Interviewer: The target is a DUF1257 domain-containing protein from Thermodesulfobacteriota.

Target sequence: MSHFSRLKTRIVDLLFLKRALADMELEVVEGRAKIRGYLGRKMTVDLKVRTPDGYDIGFIKNGDTYEVVADWDMVRAFSQEAFVKEVTRRYAYHVVKDQLEGQEFQVVEEQRQGETVSLTLRRM

Starting nanobody sequence: QVQLQESGGGLVQAGGSLRLSCAASGNVSGIDKIGWYRQAPGKEREFVAGIEGGTPDYADSVKGRFTISRDNAKNTVYLQMNSLKPEDTAVYYCAAFLLRIFRLYWGQGTQVTVSS

Computed backbone of the complex, before any changes:
């Protein structure tokens, strides 16, 4: 019997979370929204990511960080592991890029090789 | 870029069978999961069957009636649909998922109509 699982993350900042999700070309619904689970179960989340399966992925802020919530047995397009790994990587990328640009560096080239992102910088 | 082309749809009487094909082309190396979704008029798209690493997975509504298989030499996935019901009427879409780049590609769809 499947059910909602909640996974704690280190994601703090909604802006960078939204940028990460946009990079993944996922449709996001911000604000109070419901996600569906097995047998029509519902859960209210703070941010919803639509999936092709009709069983969406949610984020709930708990304290300072976001938790990822879904009925992962019903989400067939992506695994929990693949989704969380990619969101986390892209989130971290946006945090770092914003910090570097705030220190007057310009990112002039970026390359992605699997899980590694390489940035080439130029002082502005 | 991955292109997916479905074929094999059509009109069939209840209790009948159809075999759908999905031919993949382009950068087909790295497809991790490939399968079928369907969408009936006025309804949301739903998962039907998929295959990942040779392991099939089925929606409860089609278990025992549908069989998914893959021919790696032809980069083609098949959906054998037996004991068809009017409720199986939908546009069937092939979908491919590439984990390394977190990308989902869709075919154009093929209509399946099951008359009672």
């Amino acid at each position: 019997m499947s059910h909602f699982s909640r996974l704690k993350t280190r994601i703090v900042d909604l802006l960078f979370l939204k940028r990460a999700l946009a990079d993944m070309e996922l449709e996001v619904v911000e604000g109070r929204a419901k996600i569906r689970g097995y047998l029509g179960r519902k859960m209210t989340v703070d941010l919803k990511v639509r999936t092709p399966d009709g069983y969406d992925i949610g984020f709930i802020k708990n304290g300072d960080t976001y938790e990822v919530v879904a009925d992962w047995d019903m989400v067939r397009a992506f695994s929990q592991e693949a989704f969380v790994k990619e969101v986390t990587r892209r989130y971290a990328y946006h945090v770092v890029k914003d910090q570097l640009e705030g220190q007057e560096f310009q990112v002039v080239e970026e390359q992605r090789q699997g899980e590694t992102v390489s940035l080439t910088l130029r002082r502005m | 870029q991955v292109q997916l082309q479905e074929s094999g749809g059509g009109l069939v009487q209840a209790g009948g069978s159809l075999r759908l094909s999905c031919a993949a082309s382009g950068n087909v190396s790295g497809i991790d999961k490939i399968g079928w979704y369907r969408q009936a008029p006025g309804k949301e798209r739903e998962f039907v069957a998929g295959i990942e690493g040779g392991t099939p997975d089925y929606a409860d509504s089609v278990k025992g009636r549908f069989t998914i298989s893959r021919d790696n030499a032809k980069n083609t996935v098949y959906l054998q649909m037996n004991s068809l019901k009017p409720e199986d009427t939908a546009v069937y879409y092939c979908a491919a998922f590439l984990l390394r780049i977190f990308r989902l590609y869709w075919g154009q769809g093929t209509q399946v109509t099951v008359s009672s």

Designer: Every structure and every statement about binding here is a prediction from a modeled interface, not a measurement.

Interviewer: Numbering sequentially along each chain, the first candidate is R103T, in the nanobody's CDR3. How does it fare?

Designer: It comes out behind the starting design in the prediction. Arg103 lies against the target's Glu25 and forms a salt bridge with it. Threonine is short and uncharged, so it probably cannot replace that pairing, and the candidate has no reliable modeled placement.

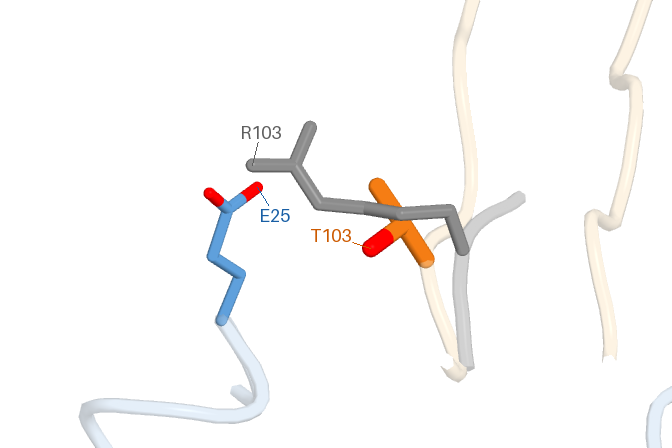
R103T beside the target's Glu25, with the old side chain in gray, the new one in orange and target residues in blue. Here and below, any dashes link polar atoms that lie close in one sampled model; only those that persist from model to model count as bonds in the text.

Interviewer: What about K33E, in CDR1?

Designer: That is predicted to bind far worse. Lys33 donates a hydrogen bond to the backbone of the target's Arg76. Glutamate cannot donate that bond and may be repelled by the backbone oxygen, although the complex is too uncertain to show it.

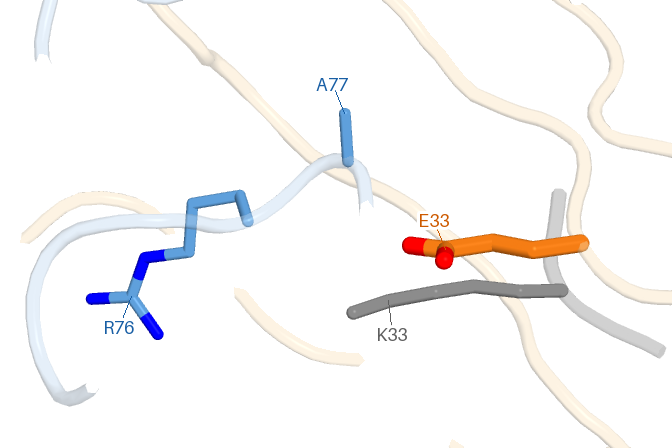
K33E with the target's Arg76 and Ala77.

Interviewer: And D57N, in CDR2?

Designer: The prediction is about level, so the starting design remains the running best. Asp57 forms a salt bridge with the target's Arg76, while neutral asparagine only grazes it. The binder's Phe102 also loses contact with the target's Leu26. Apparently this salt bridge contributes little here.

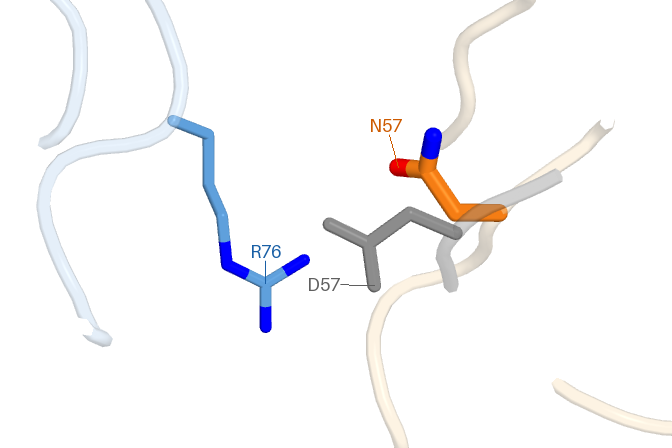
D57N near the target's Arg76.

Interviewer: What happens with K33W/D57W?

Designer: It falls far behind in the prediction. The Lys33 hydrogen bond and the Asp57 salt bridge both involve the target's Arg76, and with tryptophans in their place no dependable pose emerges. The large rings may crowd that loop, but neither change can be blamed individually.

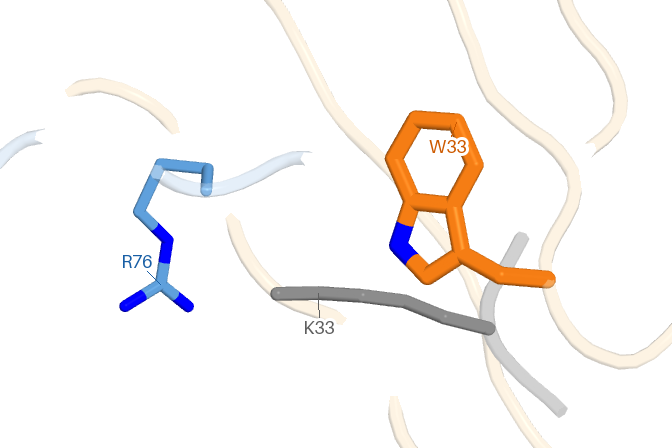
The K33W change with the target's Arg76.

Interviewer: Back in CDR3, how does F102D do?

Designer: Predicted binding is much worse. Phe102 nestles among the target's Met24, Leu26, Phe78, Phe83 and Glu86, a largely hydrophobic patch. Aspartate would put a negative charge among greasy side chains and near a glutamate, which plausibly explains why the model finds no convincing fit.

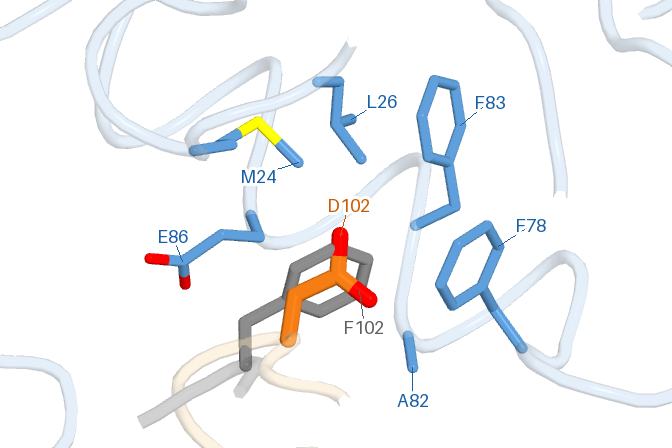
F102D laid onto the earlier design's pose, with the target's Met24, Leu26, Phe78, Ala82, Phe83 and Glu86.

Interviewer: And F102I at the same position?

Designer: It too lands far behind in the prediction, with no trustworthy pose. Isoleucine is hydrophobic, but shorter and branched. The target's patch around Phe78 and Phe83 seems to need the reach and flat shape of the phenyl ring as well as its greasiness.

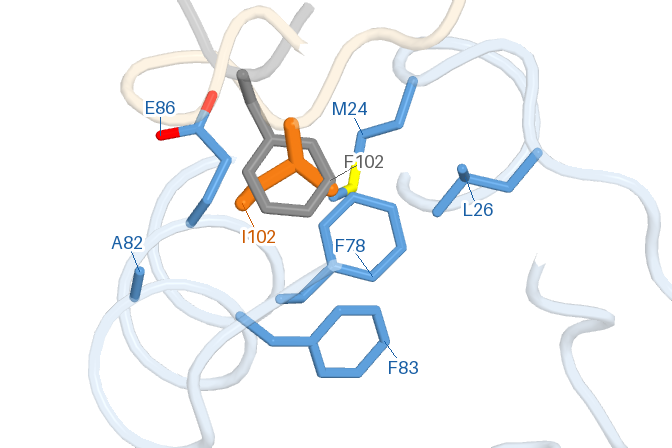
F102I among the target's Met24, Leu26, Phe78, Ala82, Phe83 and Glu86.

Interviewer: What does D57S/R100K give?

Designer: Essentially a tie in the prediction, so neither change is kept. Serine gives up the Asp57 salt bridge and only brushes the target's Arg76. In CDR3, Arg100 has just a fleeting contact with the target's Arg112, and lysine has no lasting one. This fits the idea that a small neutral residue can stand in at 57.

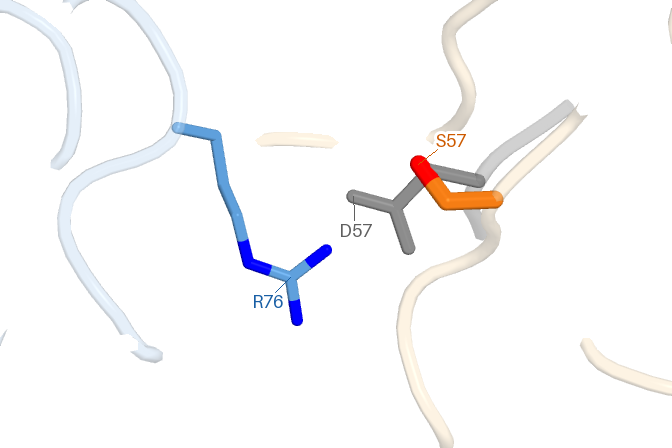
The D57S change beside the target's Arg76.

Interviewer: How about F102Y?

Designer: It is predicted to bind far worse, and its position on the target is unresolved. Tyrosine adds only a hydroxyl to the ring that sits against the target's Met24, Leu26, Phe78, Phe83 and Glu86. My inference is that the site has no room or hydrogen-bond partner for it.

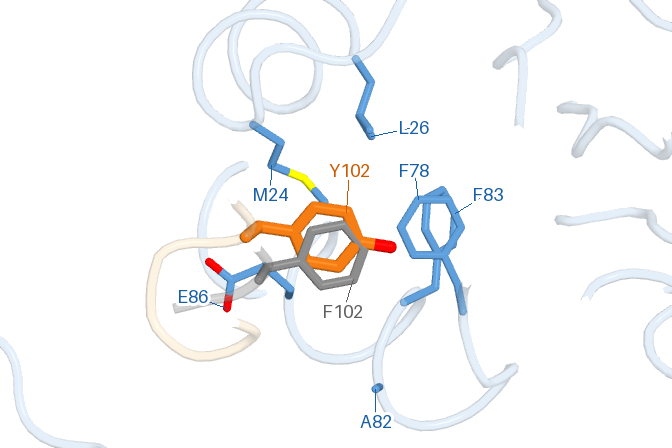
F102Y with the target's Met24, Leu26, Phe78, Ala82, Phe83 and Glu86.

Interviewer: And L104F, further along CDR3?

Designer: That comes out ahead in the prediction and becomes the running best. Leu104 rests on the target's Pro52, while phenylalanine keeps that contact and extends to Ala77 and Phe78. The broader ring probably covers more nonpolar surface, outweighing the loss of contact between the binder's Phe102 and the target's Leu26.

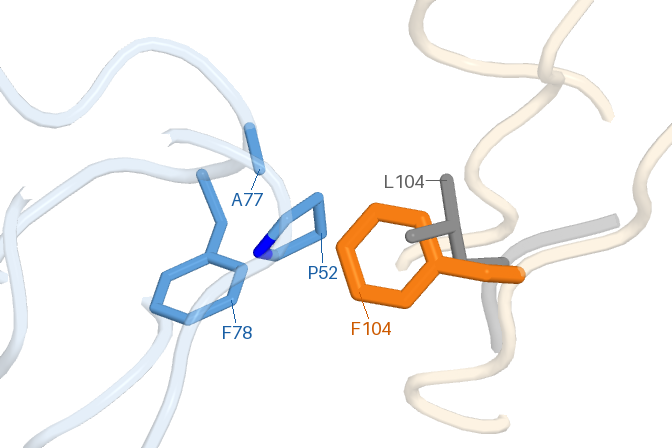
L104F with the target's Pro52, Ala77 and Phe78.

Interviewer: With Phe104 carried forward, what does P56L/D57N do in CDR2?

Designer: It is predicted to bind worse than the running best. Neither proline nor leucine at 56 holds a contact with the target. Asn57 loses the packing and salt bridge that aspartate makes with the target's Arg76, while the binder's Lys33 gains a hydrogen bond to the target's Ala77 backbone. Since D57N alone makes little difference in the starting design, I suspect the proline change, but this pair cannot establish that.

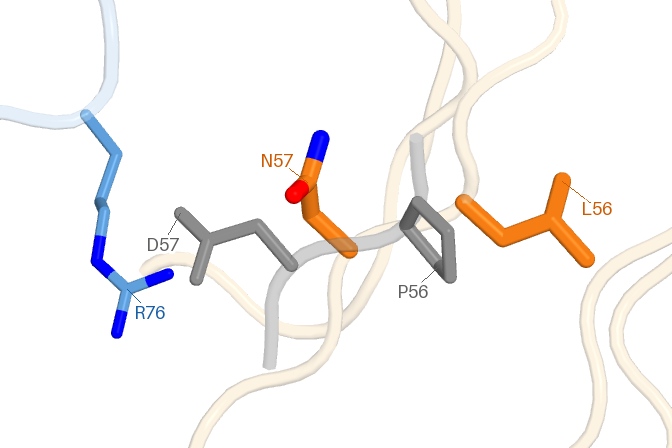
P56L/D57N near the target's Arg76.

Interviewer: What about K33F?

Designer: The prediction puts it ahead, so Phe33 joins Phe104 in the running best. Lysine's hydrogen bond to the target's Arg76 backbone gives way to a ring lying against Arg76 and Ala77, and the binder's Phe97 now reaches Ala77 too. The binder loses the hydrogen bond from Tyr37 to the target's Asp53, and a contact from Phe102 to Ala82. Covering this target loop with nonpolar surface appears to be worth more than those losses.

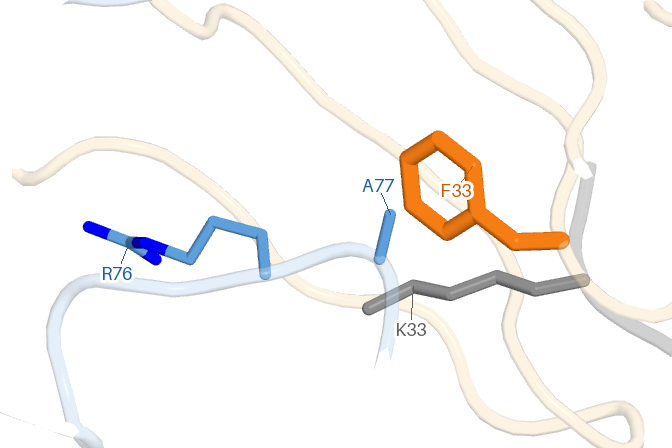
K33F beside the target's Arg76 and Ala77.

Interviewer: And Y58F, in CDR2?

Designer: Predicted binding is about the same, and Tyr58 stays. Either ring only skims the target's Arg76, so the hydroxyl seems to matter little at the edge of the interface.

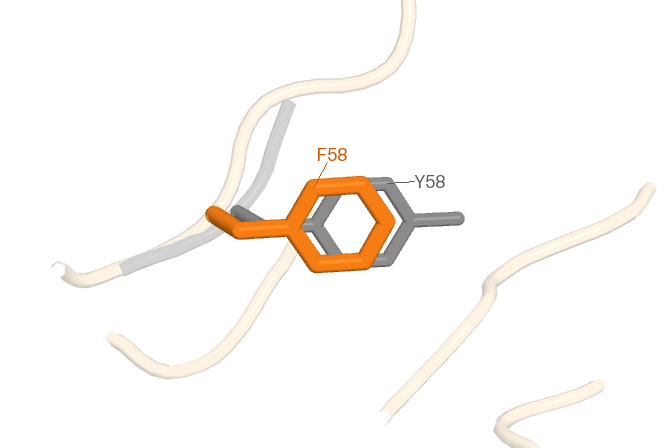
Y58F, with no target residue close enough to be drawn.

Interviewer: How does D57Y compare?

Designer: It trails far behind in the prediction. Tyrosine removes the salt bridge to the target's Arg76, and the model no longer settles on a pose. Asparagine and serine also give up that bridge, at little cost in the starting design, so bulk is the likelier problem.

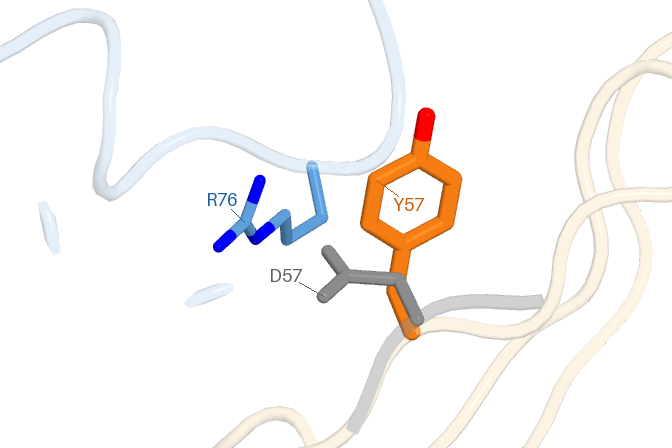
D57Y with the target's Arg76.

Interviewer: What of D57N/F104T?

Designer: That candidate is predicted to bind much worse and has no reliable placement. It removes both the charge that pairs with the target's Arg76 and the ring that covers Pro52, Ala77 and Phe78. Small, polar threonine looks a poor match for that surface, though its effect is not isolated here.

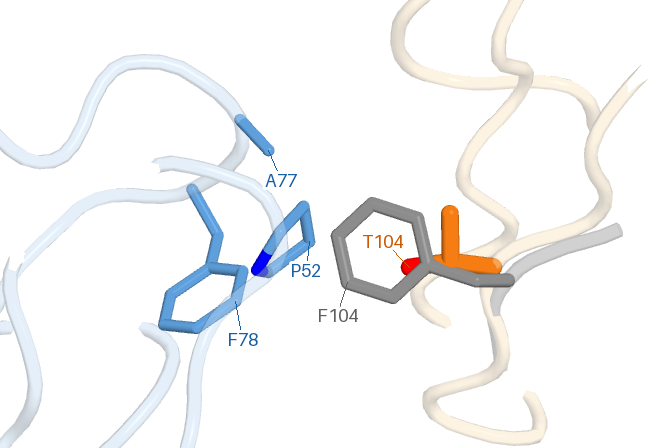
The F104T change with the target's Pro52, Ala77 and Phe78.

Interviewer: And P56L by itself?

Designer: It comes out far behind in the prediction. Position 56 has no lasting target contact either way, yet the binder's Phe33 loses the target's Arg76, and framework Arg45 loses its packing and backbone hydrogen bond with the target's Pro52. The binder's Tyr37 does regain its bond to Asp53. Direct contacts at 56 cannot explain this; proline's rigidity may hold CDR2 in a useful shape.

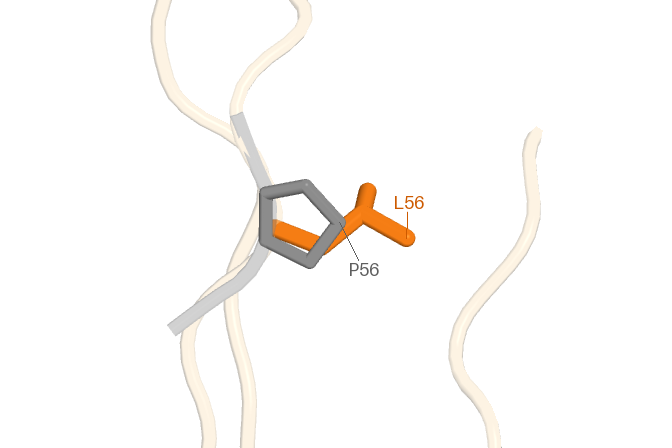
P56L, with no target residue near enough to be shown.

Interviewer: What happens with F33N?

Designer: Predicted binding is far worse. Phenylalanine lies against the target's Arg76 and Ala77, whereas asparagine only just reaches Ala77. The binder's Phe97 also loses Ala77 and its Arg45 stops resting on Pro52, although Phe102 regains Ala82. A short polar side chain seems to leave this target loop poorly covered.

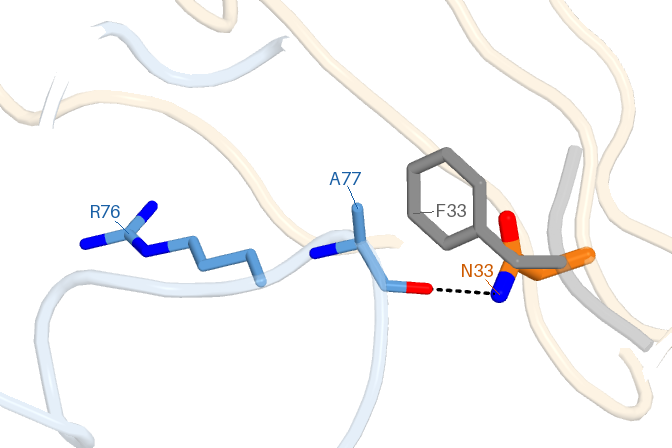
F33N with the target's Arg76 and Ala77.

Interviewer: How does F33V/F102M fare?

Designer: The prediction leaves it far behind, without a credible pose. Both replacements are hydrophobic, but valine has less reach toward the target's Arg76 and Ala77, and flexible methionine lacks the flat ring that fits against its Phe78 and Phe83. Either change, or both, could be responsible.

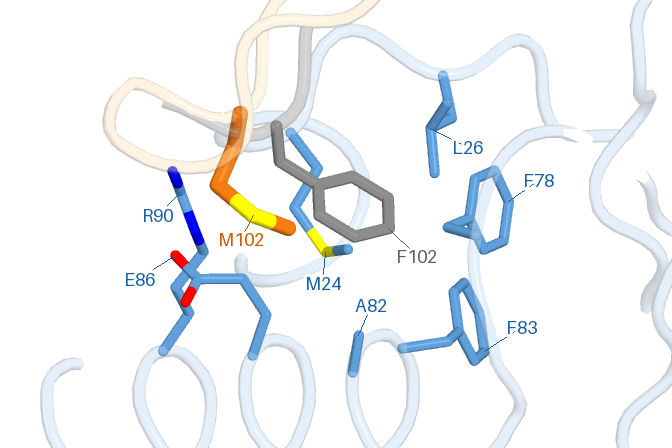
The F102M change laid onto the earlier design's pose, with the target's Met24, Leu26, Phe78, Ala82, Phe83, Glu86 and Arg90.

Interviewer: And I101L/F104Y, both in CDR3?

Designer: It is predicted to bind better and takes over as the running best. Ile101 only grazes the target's Arg90, while Leu101 hydrogen-bonds to it through its own backbone, perhaps because the loop sits a little differently. Tyr104 keeps the ring contacts with the target's Pro52, Ala77 and Phe78 and adds Leu26. The binder's Tyr37 recovers its hydrogen bond to Asp53, while Arg45 loses its bond to the Pro52 backbone. The changes arrive together, so neither can take the credit alone.

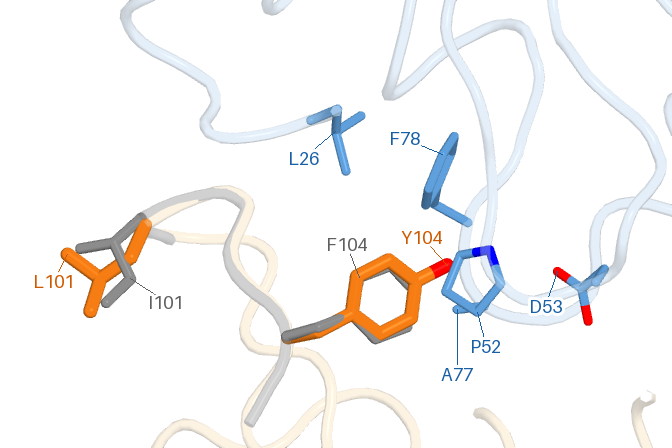
I101L/F104Y with the target's Leu26, Pro52, Asp53, Ala77 and Phe78.

Interviewer: Which design is best overall?

Designer: That last candidate, which carries K33F/I101L/L104Y relative to the start. It is predicted to bind far better than the starting nanobody, and its interface is modeled with confidence.

Final sequence: QVQLQESGGGLVQAGGSLRLSCAASGNVSGIDFIGWYRQAPGKEREFVAGIEGGTPDYADSVKGRFTISRDNAKNTVYLQMNSLKPEDTAVYYCAAFLLRLFRYYWGQGTQVTVSS

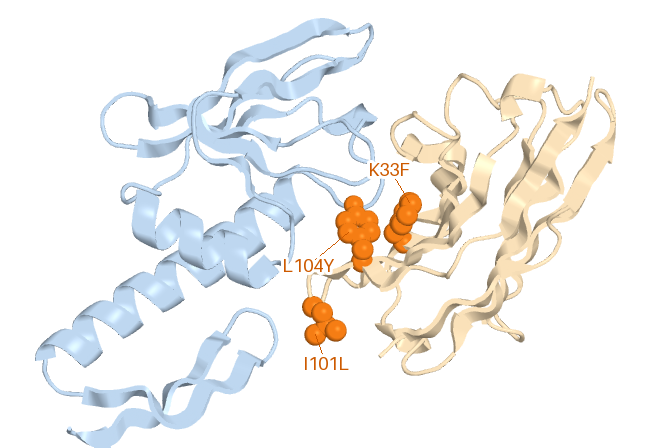
The whole final complex, with the target in pale blue, the binder in pale orange and the side chains that differ from the start as orange spheres.

Interviewer: So what does this target want from a binder?

Designer: The predictions favor aromatic rings over its nonpolar surfaces. The binder's Phe102 sits against the target's Met24, Phe78, Ala82, Phe83 and Glu86, and no tested substitute matches it. Position 104 does best with phenylalanine or tyrosine spanning the target's Pro52, Ala77 and Phe78, and position 33 with phenylalanine over its Arg76 and Ala77. The binder's Phe97 and Leu99, and framework Tyr37, Phe47 and Trp106, add supporting contacts, though none is varied here.

Around that core, the predictions favor keeping Arg103 opposite the target's Glu25, proline at 56, and a small polar residue at 57, where aspartate pairs with the target's Arg76. The final model also has hydrogen bonds from the binder's Leu101 backbone to the target's Arg90 and from framework Asp60 to the target's Tyr38, whose separate worth is unknown. The predictions argue against short polar or acidic residues at 33, bulky rings at 57, leucine at 56, and replacing Phe102, even with tyrosine.